Designing a minibinder against bacterial cytidine deaminase

An aspartate sits on a helix of bacterial cytidine deaminase, a negative charge at the edge of a patch of leucines. The site around it also includes a lysine on the same helix and a short loop between two strands. All structures here are computed, and whether a mutation raises or lowers binding is likewise a prediction that no measurement has checked.

Target sequence: MNELEEKLFLLAKDHLADAYSPYSHFHVASALVTDAGEIFTGVNIENSSFGLTNCAERTAIFSWVNAGRTGKIKCLLIIGNTDRPISPCGACRQVMSEFMAPETEVILTDSQGDYERFTVEQLIPYHFTEKDIQDGANK

Starting binder sequence: DPDMYRRLFLELLRYFVRRYRMWRARGEERKARKSARAVRMLMREARESGLEEEGRRILRDMGYQ

Backbone model:
Amino acid sequence: MNELEEKLFLLAKDHLADAYSPYSHFHVASALVTDAGEIFTGVNIENSSFGLTNCAERTAIFSWVNAGRTGKIKCLLIIGNTDRPISPCGACRQVMSEFMAPETEVILTDSQGDYERFTVEQLIPYHFTEKDIQDGANK
Amino acid sequence: DPDMYRRLFLELLRYFVRRYRMWRARGEERKARKSARAVRMLMREARESGLEEEGRRILRDMGYQ
């Protein structure tokens, strides 16, 4: 990881302790940085009704939106308290595609510092797009 | 990019100062010490990177020793 990503890792690793995961016992945290150097974080927030669970990466992205959605997301890092890098779920990948450019880097990590690097496009080879909505409306 | 690294570094320093104060307020001494170690590491890096004055101002503004 480069120095920017290592600082995101340090922050996200510390933030793992704030996860609310009484059902799965998996702790997940996320940190993103904008092109202006602003940081937004999130932890997973589980619900007994699984459909209401909010993942760490969505929490981070929504916090950025709630703060005014300034700039562009430069990099988003996800950490799990796991033995291997944790992967985002399909809903989280769809949210990433809504708010992050296809080339934006997503770093998947574990608590040991192992990591895998992807772009948003690589994580979501097929996703619902504005073009798909527009094509449907023309019918 | 250098401006983005500077801003990220300073935000990270603020983050760990806030964590230190939070853990101290909750009586969580071990977690507070862990946060303090992170602050010291970041301030050492600040001295090597020409950010010491900005780092010291943050610590002072936030009431950190």
């Amino acid at each position: 990881m480069n120095e920017l990503e290592e600082k995101l890792f340090l922050l996200a690793k510390d933030h793992l302790a704030d996860a609310y995961s009484p059902y799965s016992h998996f702790h997940v945290a996320s940190a993103l940085v904008t092109d202006a150097g602003e940081i937004f974080t999130g932890v997973n927030i589980e619900n007994s009704s699984f459909g209401l669970t909010n993942c760490a990466e969505r929490t981070a992205i929504f916090s950025w939106v709630n703060a005014g959605r300034t700039g562009k997301i430069k990099c988003l890092l996800i950490i799990g308290n796991t033995d291997r890098p944790i992967s985002p779920c399909g809903a989280c990948r769809q949210v990433m595609s809504e708010f992050m450019a296809p080339e934006t880097e997503v770093i998947l990590t574990d608590s040991q510092g192992d990591y895998e690097r992807f772009t948003v496009e690589q994580l979501i080879p097929y996703h619902f797009t504005e073009k798909d909505i527009q094509d449907g409306a023309n019918k | 990019d250098p401006d983005m690294y500077r801003r990220l570094f300073l935000e990270l320093l603020r983050y760990f100062v806030r964590r230190y104060r939070m853990w101290r307020a909750r009586g969580e001494e071990r977690k507070a010490r862990k946060s303090a170690r992170a602050v010291r590491m970041l301030m050492r890096e600040a001295r090597e990177s020409g950010l010491e004055e900005e780092g010291r101002r943050i610590l002072r503004d936030m009431g950190y020793q």

The 65-residue binder meets the site mainly with its first helix. Binder M4 and R7 lie by the target's loop, binder L8, E11 and L12 cover the middle of the site, and binder Y15, F16 and R19 surround the aspartate, target D14. Each mutant is made from, and compared with, the best design so far, called the incumbent. Mutated positions always belong to the binder.

1. What happens with M to L at position 4 together with E to W at position 45? The pair is predicted to weaken binding greatly, and the start remains the incumbent. Binder M4 rests against target L4, D35, G37 and K74, while binder E45, on the second helix, forms a salt bridge with target K7. The mutant cannot be placed reliably on the target, so its contacts are unknown, and neither mutation can be blamed alone.

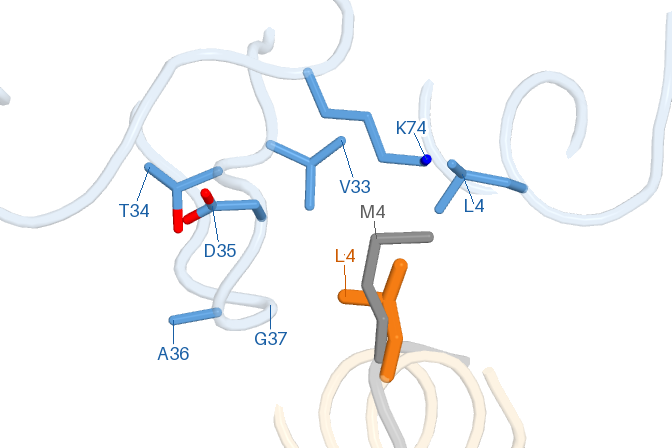
M to L at position 4, with the old side chain gray, the new one orange, and target residues including L4, D35, G37 and K74 blue. Dashes in these pictures mark polar contacts in a single prediction; the discussion ignores those that don't recur across predictions.

2. How does the binder fare with E to F at position 11 and F to R at position 16? Predicted binding weakens, and neither mutation is kept. Binder F11 retains the glutamate's contact with target I39 and also reaches target L11. Binder R16 makes a salt bridge with target D14 but gives up the phenylalanine's contact with target L10. Lost nonpolar packing may outweigh the new charge pair, although the ring at position 11 could also be responsible.

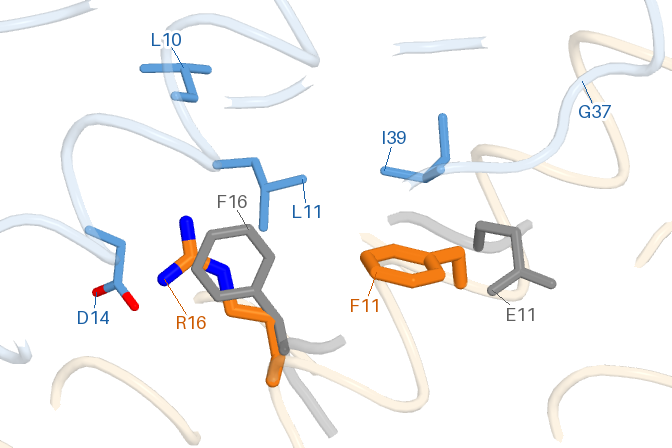
E to F at position 11 and F to R at position 16, beside target L10, L11, D14 and I39.

3. What does Y to F at position 15 do? It is predicted to weaken binding sharply, so the tyrosine stays. Binder Y15 lies against target L11 and D14 and hydrogen bonds to the aspartate, whereas the mutant has no dependable bound arrangement. Phenylalanine lacks only the hydroxyl, which suggests that this group's bond to the carboxylate helps anchor the helix.

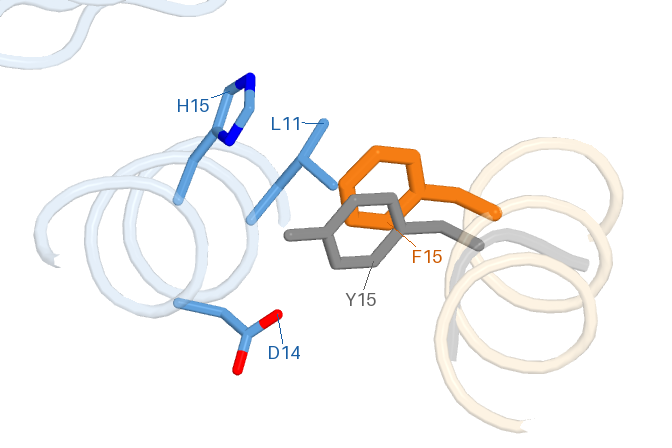
Y to F at position 15, with target L11, D14 and H15.

4. What follows from F to L at position 9? This mutation is predicted to strengthen binding, and the mutant becomes the incumbent. Both side chains merely graze target K7. Nearby, binder L12 shifts from target L11 to I39, and binder L8 leaves target I39. A smaller side chain may let the helix settle differently, but the contacts do not clearly explain the gain.

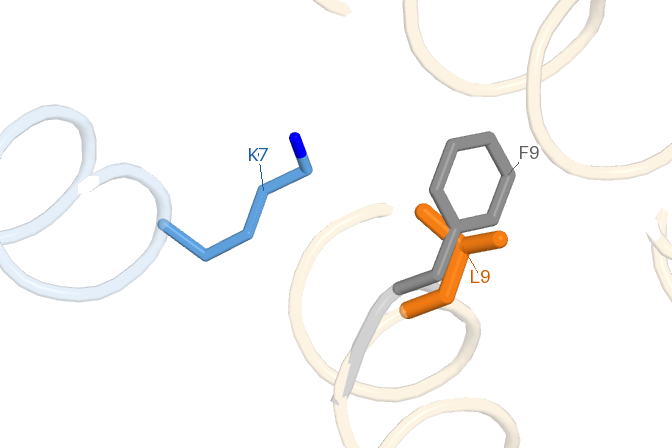
F to L at position 9, next to target K7.

5. How does E to N at position 11 compare? Binding is predicted to strengthen, and the asparagine is carried forward with binder L9. Like the glutamate, binder N11 touches target I39, but it also hydrogen bonds to the backbone of target G37. An amide can donate a hydrogen bond where a carboxylate cannot, a likely source of the gain. Binder L9 also settles against target K7, and binder L12 returns from target I39 to L11.

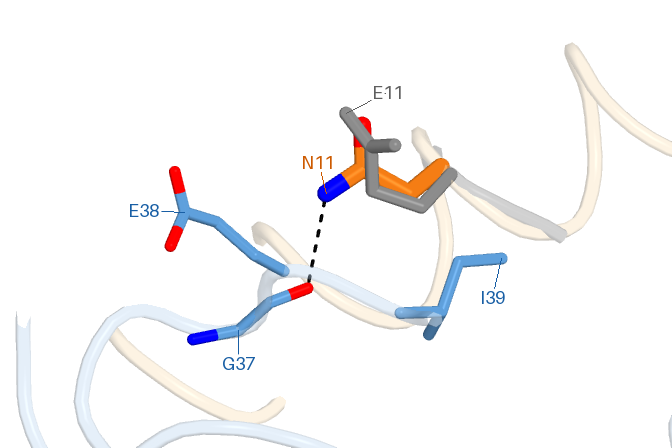
E to N at position 11, near target G37, E38 and I39.

6. What comes of R to E at position 7 with L to I at position 8? Together they are predicted to weaken binding, and the incumbent stands. Binder E7 touches target G37 but lacks the arginine's hydrogen bond to the backbone of target A36. Binder I8 adds target L4, V33 and G37 to the leucine's contact with target K7, while binder N11 slips off target I39. The broader packing may not repay the lost bond, but the two mutations' effects cannot be separated.

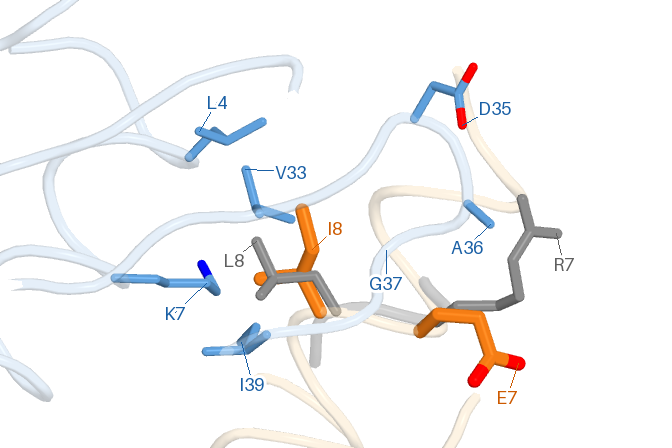
R to E at position 7 and L to I at position 8, with target L4, K7, V33, A36 and G37.

7. What is the effect of L to A at position 9 plus R to H at position 19? Predicted binding weakens greatly, and both are dropped. Binder A9 loses the leucine's contact with target K7. Binder R19 forms salt bridges with target D14 and D18 and bonds to the former's backbone, whereas H19 only brushes target D14 and H15. A shorter, mostly neutral histidine probably serves these acids poorly, though the alanine may share the blame. A new hydrogen bond from binder Y15 to target H15 does not make up the difference.

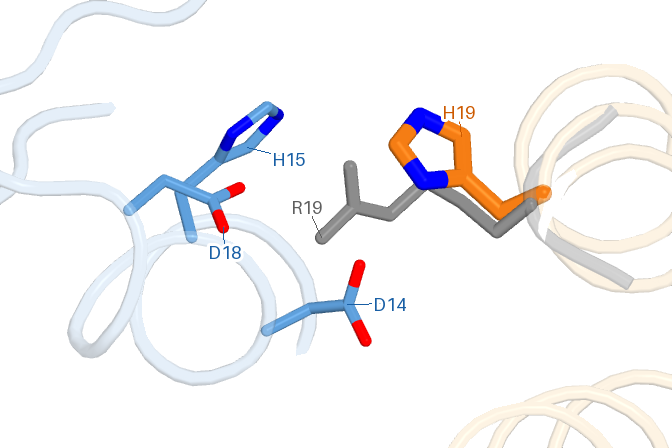
R to H at position 19, beside target D14, H15 and D18.

8. Does M to V at position 4 change anything? Binding is predicted to stay about the same, and the methionine is retained. Binder V4 keeps contact with target D35 and trades target L4 and G37 for K74. Binder Y5 and L8 take up contact with target L4, so neighbors may be compensating for the shorter side chain.

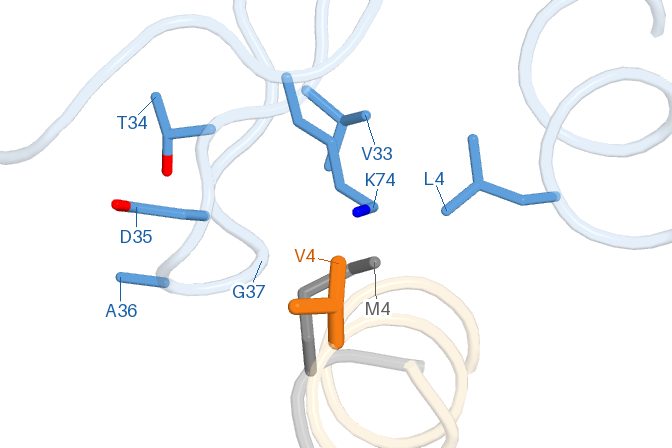
M to V at position 4, among target L4, D35, G37 and K74.

9. What about M to F at position 4? Predicted binding is essentially unchanged, as is the incumbent. The ring keeps the methionine's contacts with target L4, D35 and G37 and extends to target V33 and K74, while binder L9 loses its contact with target K7. Covering more surface at this end of the site appears to bring no net benefit.

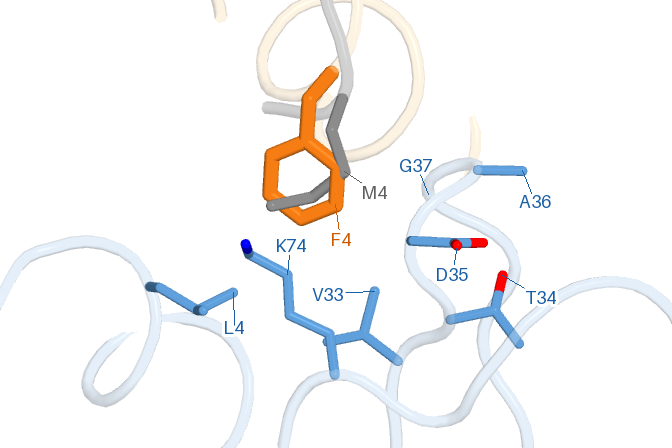
M to F at position 4, with target L4, V33, D35, G37 and K74.

10. How do L to Y at position 8 and Y to F at position 15 perform together? They are predicted to weaken binding severely and are set aside. In the incumbent, binder L8 touches target K7 and binder Y15 bonds to target D14, but the mutant yields no trustworthy complex. Removing that hydroxyl was very costly by itself in mutant 3, so this result says little about tyrosine at position 8.

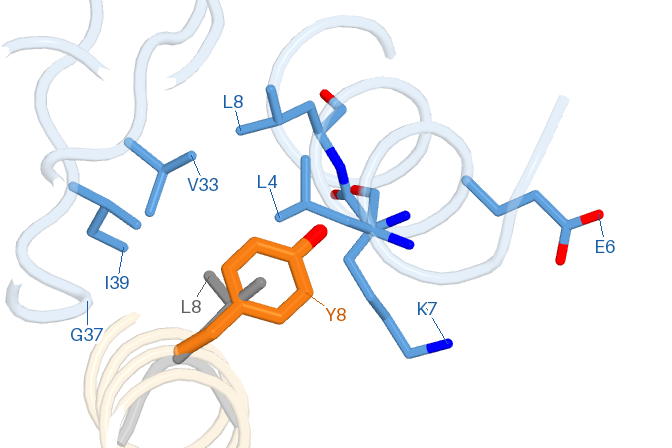
L to Y at position 8, overlaid on the incumbent's pose near target L4, K7, V33 and I39.

11. What results from R to L at position 7? A large weakening of binding is predicted, and the arginine stays. Binder R7 rests on target A36 and hydrogen bonds to its backbone, whereas leucine only skims target A36 and G37. Its nonpolar side chain cannot make that bond, which probably explains much of the loss. Farther along, binder L9 leaves target K7 and binder R19 loses its bond to the backbone of target D14.

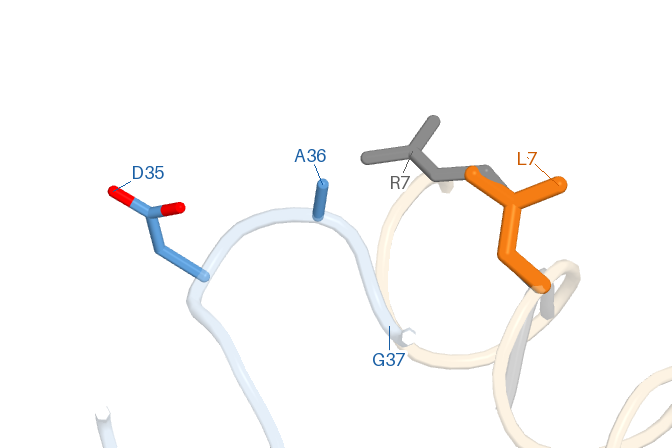
R to L at position 7, beside target D35, A36 and G37.

12. Where do L to V at position 12 and S to L at position 49 lead? The pair is predicted to strengthen binding, and both join the incumbent. Binder L12 lies against target K7 and L11, while V12 only lightly touches these and target L10 and I39. Position 49, on the second helix, has no lasting target contact before or after. However, binder Y5 gains target L4, and binder L8 gains target L4 and V33. The valine may allow a closer fit, or the new leucine may steady the binder's fold, but neither is tested alone.

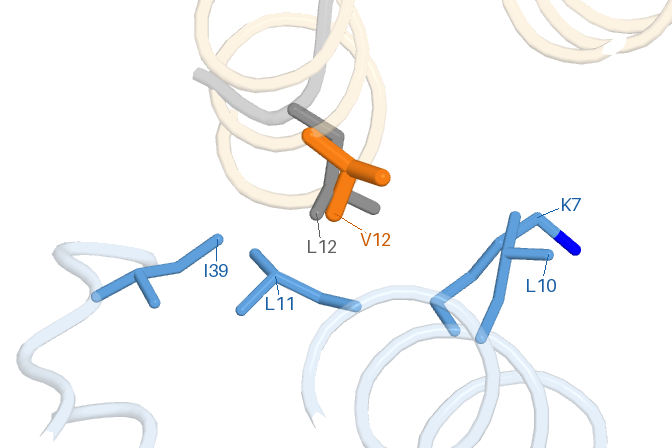
L to V at position 12, among target K7, L10, L11 and I39.

13. What happens when L to Q at position 8 accompanies N to R at position 11? Binding is predicted to weaken greatly, leaving the incumbent in place. Binder L8 sits among target L4, K7, V33 and I39, and binder N11 bonds to the backbone of target G37. No reliable placement emerges for the mutant. A polar amide in a largely nonpolar patch and a long arginine in place of a short hydrogen-bond partner are both plausible causes.

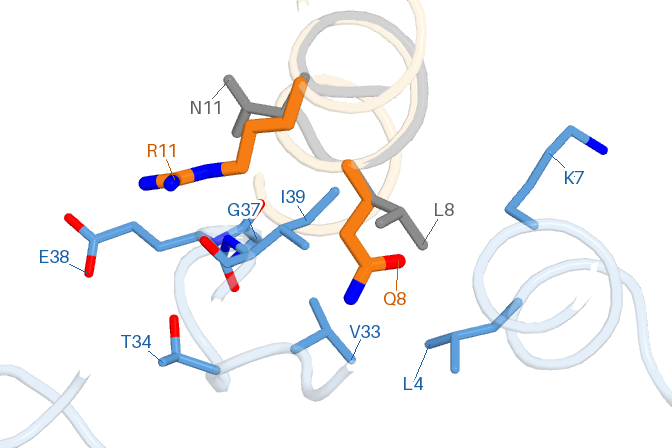
L to Q at position 8 and N to R at position 11, overlaid on the incumbent's pose near target L4, V33, G37 and I39.

14. How does N to I at position 11 turn out? It is predicted to weaken binding by a wide margin, so the asparagine remains. Binder I11 has only glancing contact with target G37 and I39, and the bond to the glycine's backbone is gone. Binder R7 also loses its bond to target A36, suggesting that the asparagine helps hold this stretch of helix against the loop.

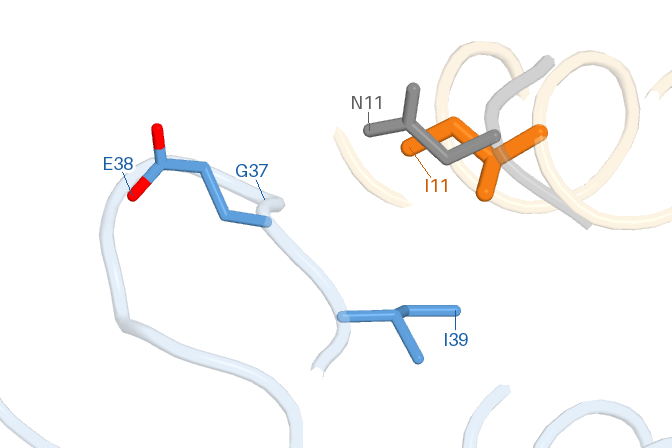
N to I at position 11, with target G37, E38 and I39.

15. What does E to D at position 45 bring? Little change in binding is predicted, and the glutamate is kept. Binder D45 preserves the salt bridge with target K7 and no longer lies near the like charge of target E3. That relief may be minor, or offset by the loss of binder Y5's hydrogen bond to target K7 and binder M4's contact with target A36.

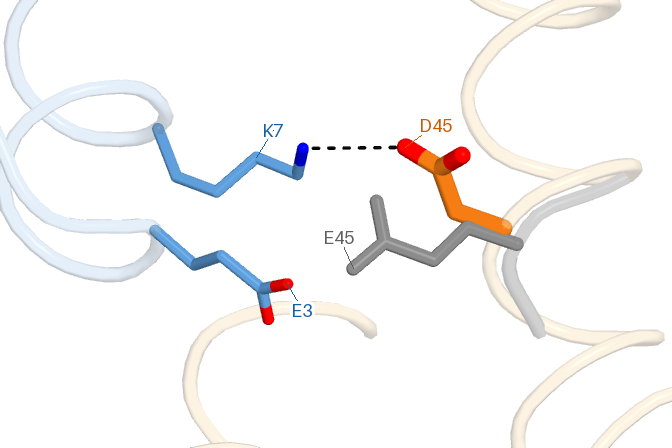
E to D at position 45, near target E3 and K7.

16. How does the binder respond to L to I at position 8 with F to Y at position 16? Predicted binding weakens sharply, and neither is adopted. Binder I8 keeps target L4 and V33 but exchanges target K7 and I39 for G37. Binder Y16 hydrogen bonds to target D14 while giving up the phenylalanine's contacts with target L10 and L11. Binder K34 also pairs with the aspartate, and binder Y15 loses its bond to it. Competition for that carboxylate and poorer nonpolar packing could both contribute.

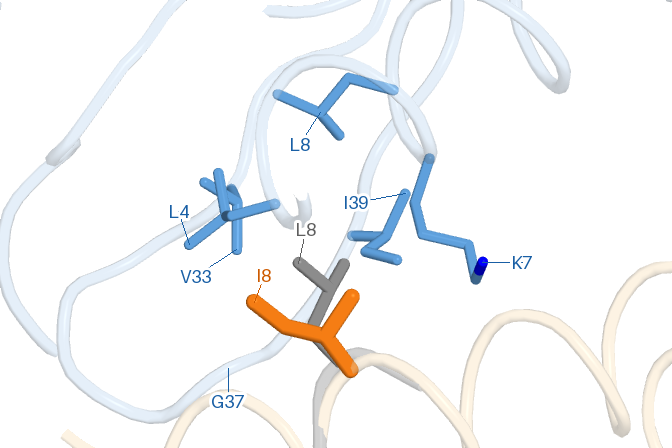
L to I at position 8, among target L4, K7, V33, G37 and I39.

17. What is the outcome of R to N at position 7? Binding is predicted to hold roughly steady, and the incumbent keeps its arginine. Binder N7 leans on target G37 instead of A36 but still hydrogen bonds to the backbone of target A36. Since the glutamate and leucine mutants both lack this bond, it appears to matter more than a positive charge.

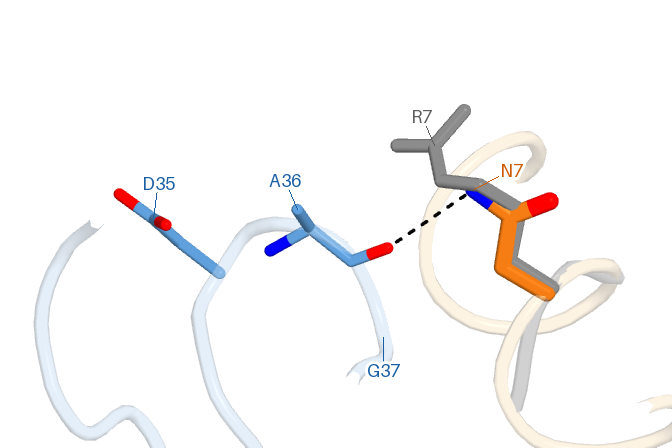
R to N at position 7, with target D35, A36 and G37.

18. How does M to V at position 4 fare in the present incumbent? It leaves predicted binding about level and is not taken up. Binder V4 keeps the methionine's contacts with target D35 and K74 but loses target L4, A36 and G37. This time no neighbor gains a contact, which suggests that the methionine's extra reach is simply dispensable.

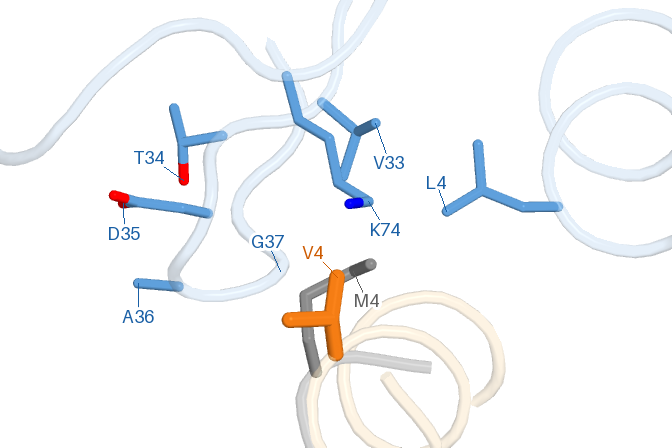
M to V at position 4, beside target L4, D35, A36, G37 and K74.

19. What does L to P at position 8 do? The mutation is predicted to weaken binding greatly, and the leucine stays. Binder L8 fits among target L4, K7, V33 and I39, whereas the mutant gives no credible bound structure. Proline has no backbone amide hydrogen, so it probably distorts the helix as well as removing the leucine's packing.

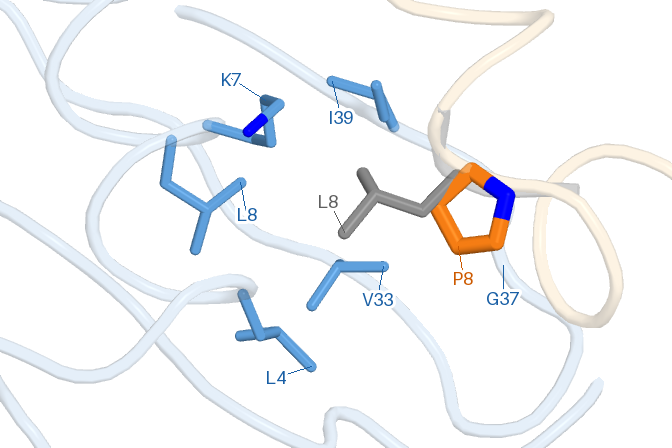
L to P at position 8, overlaid on the incumbent's pose near target L4, K7, V33 and I39.

The best design overall is mutant 12, which carries F to L at position 9, E to N at position 11, L to V at position 12 and S to L at position 49. It is predicted to bind far more strongly than the start, and its interface is modelled with confidence.

Final binder sequence: DPDMYRRLLLNVLRYFVRRYRMWRARGEERKARKSARAVRMLMREARELGLEEEGRRILRDMGYQ

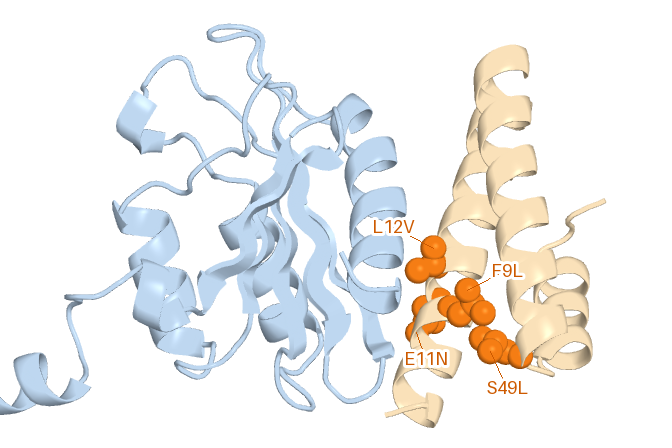
The whole final complex, with the target pale blue, the binder pale orange and side chains that differ from the start as orange spheres.

The predictions favor a binder helix with polar anchors on either side of a nonpolar middle. At the target's loop, they favor side chains that hydrogen bond to backbone: arginine or asparagine at position 7 for target A36, and asparagine at position 11 for target G37. At the acidic end, they favor tyrosine at position 15 for target D14. Paired mutations also suggest keeping arginine at position 19 for target D14 and D18, and phenylalanine at position 16 for target L10 and L11.

In the middle, the preferred design has leucine at position 8 against target L4, K7, V33 and I39, leucine at position 9, and valine at position 12 combined with leucine at position 49. Position 4 accepts methionine, valine or phenylalanine, and either acidic residue at position 45 can pair with target K7. The predictions argue against nonpolar replacements at positions 7 and 11, removing the hydroxyl at position 15, and proline at position 8. They give little reason to add a contact at the expense of an anchoring hydrogen bond.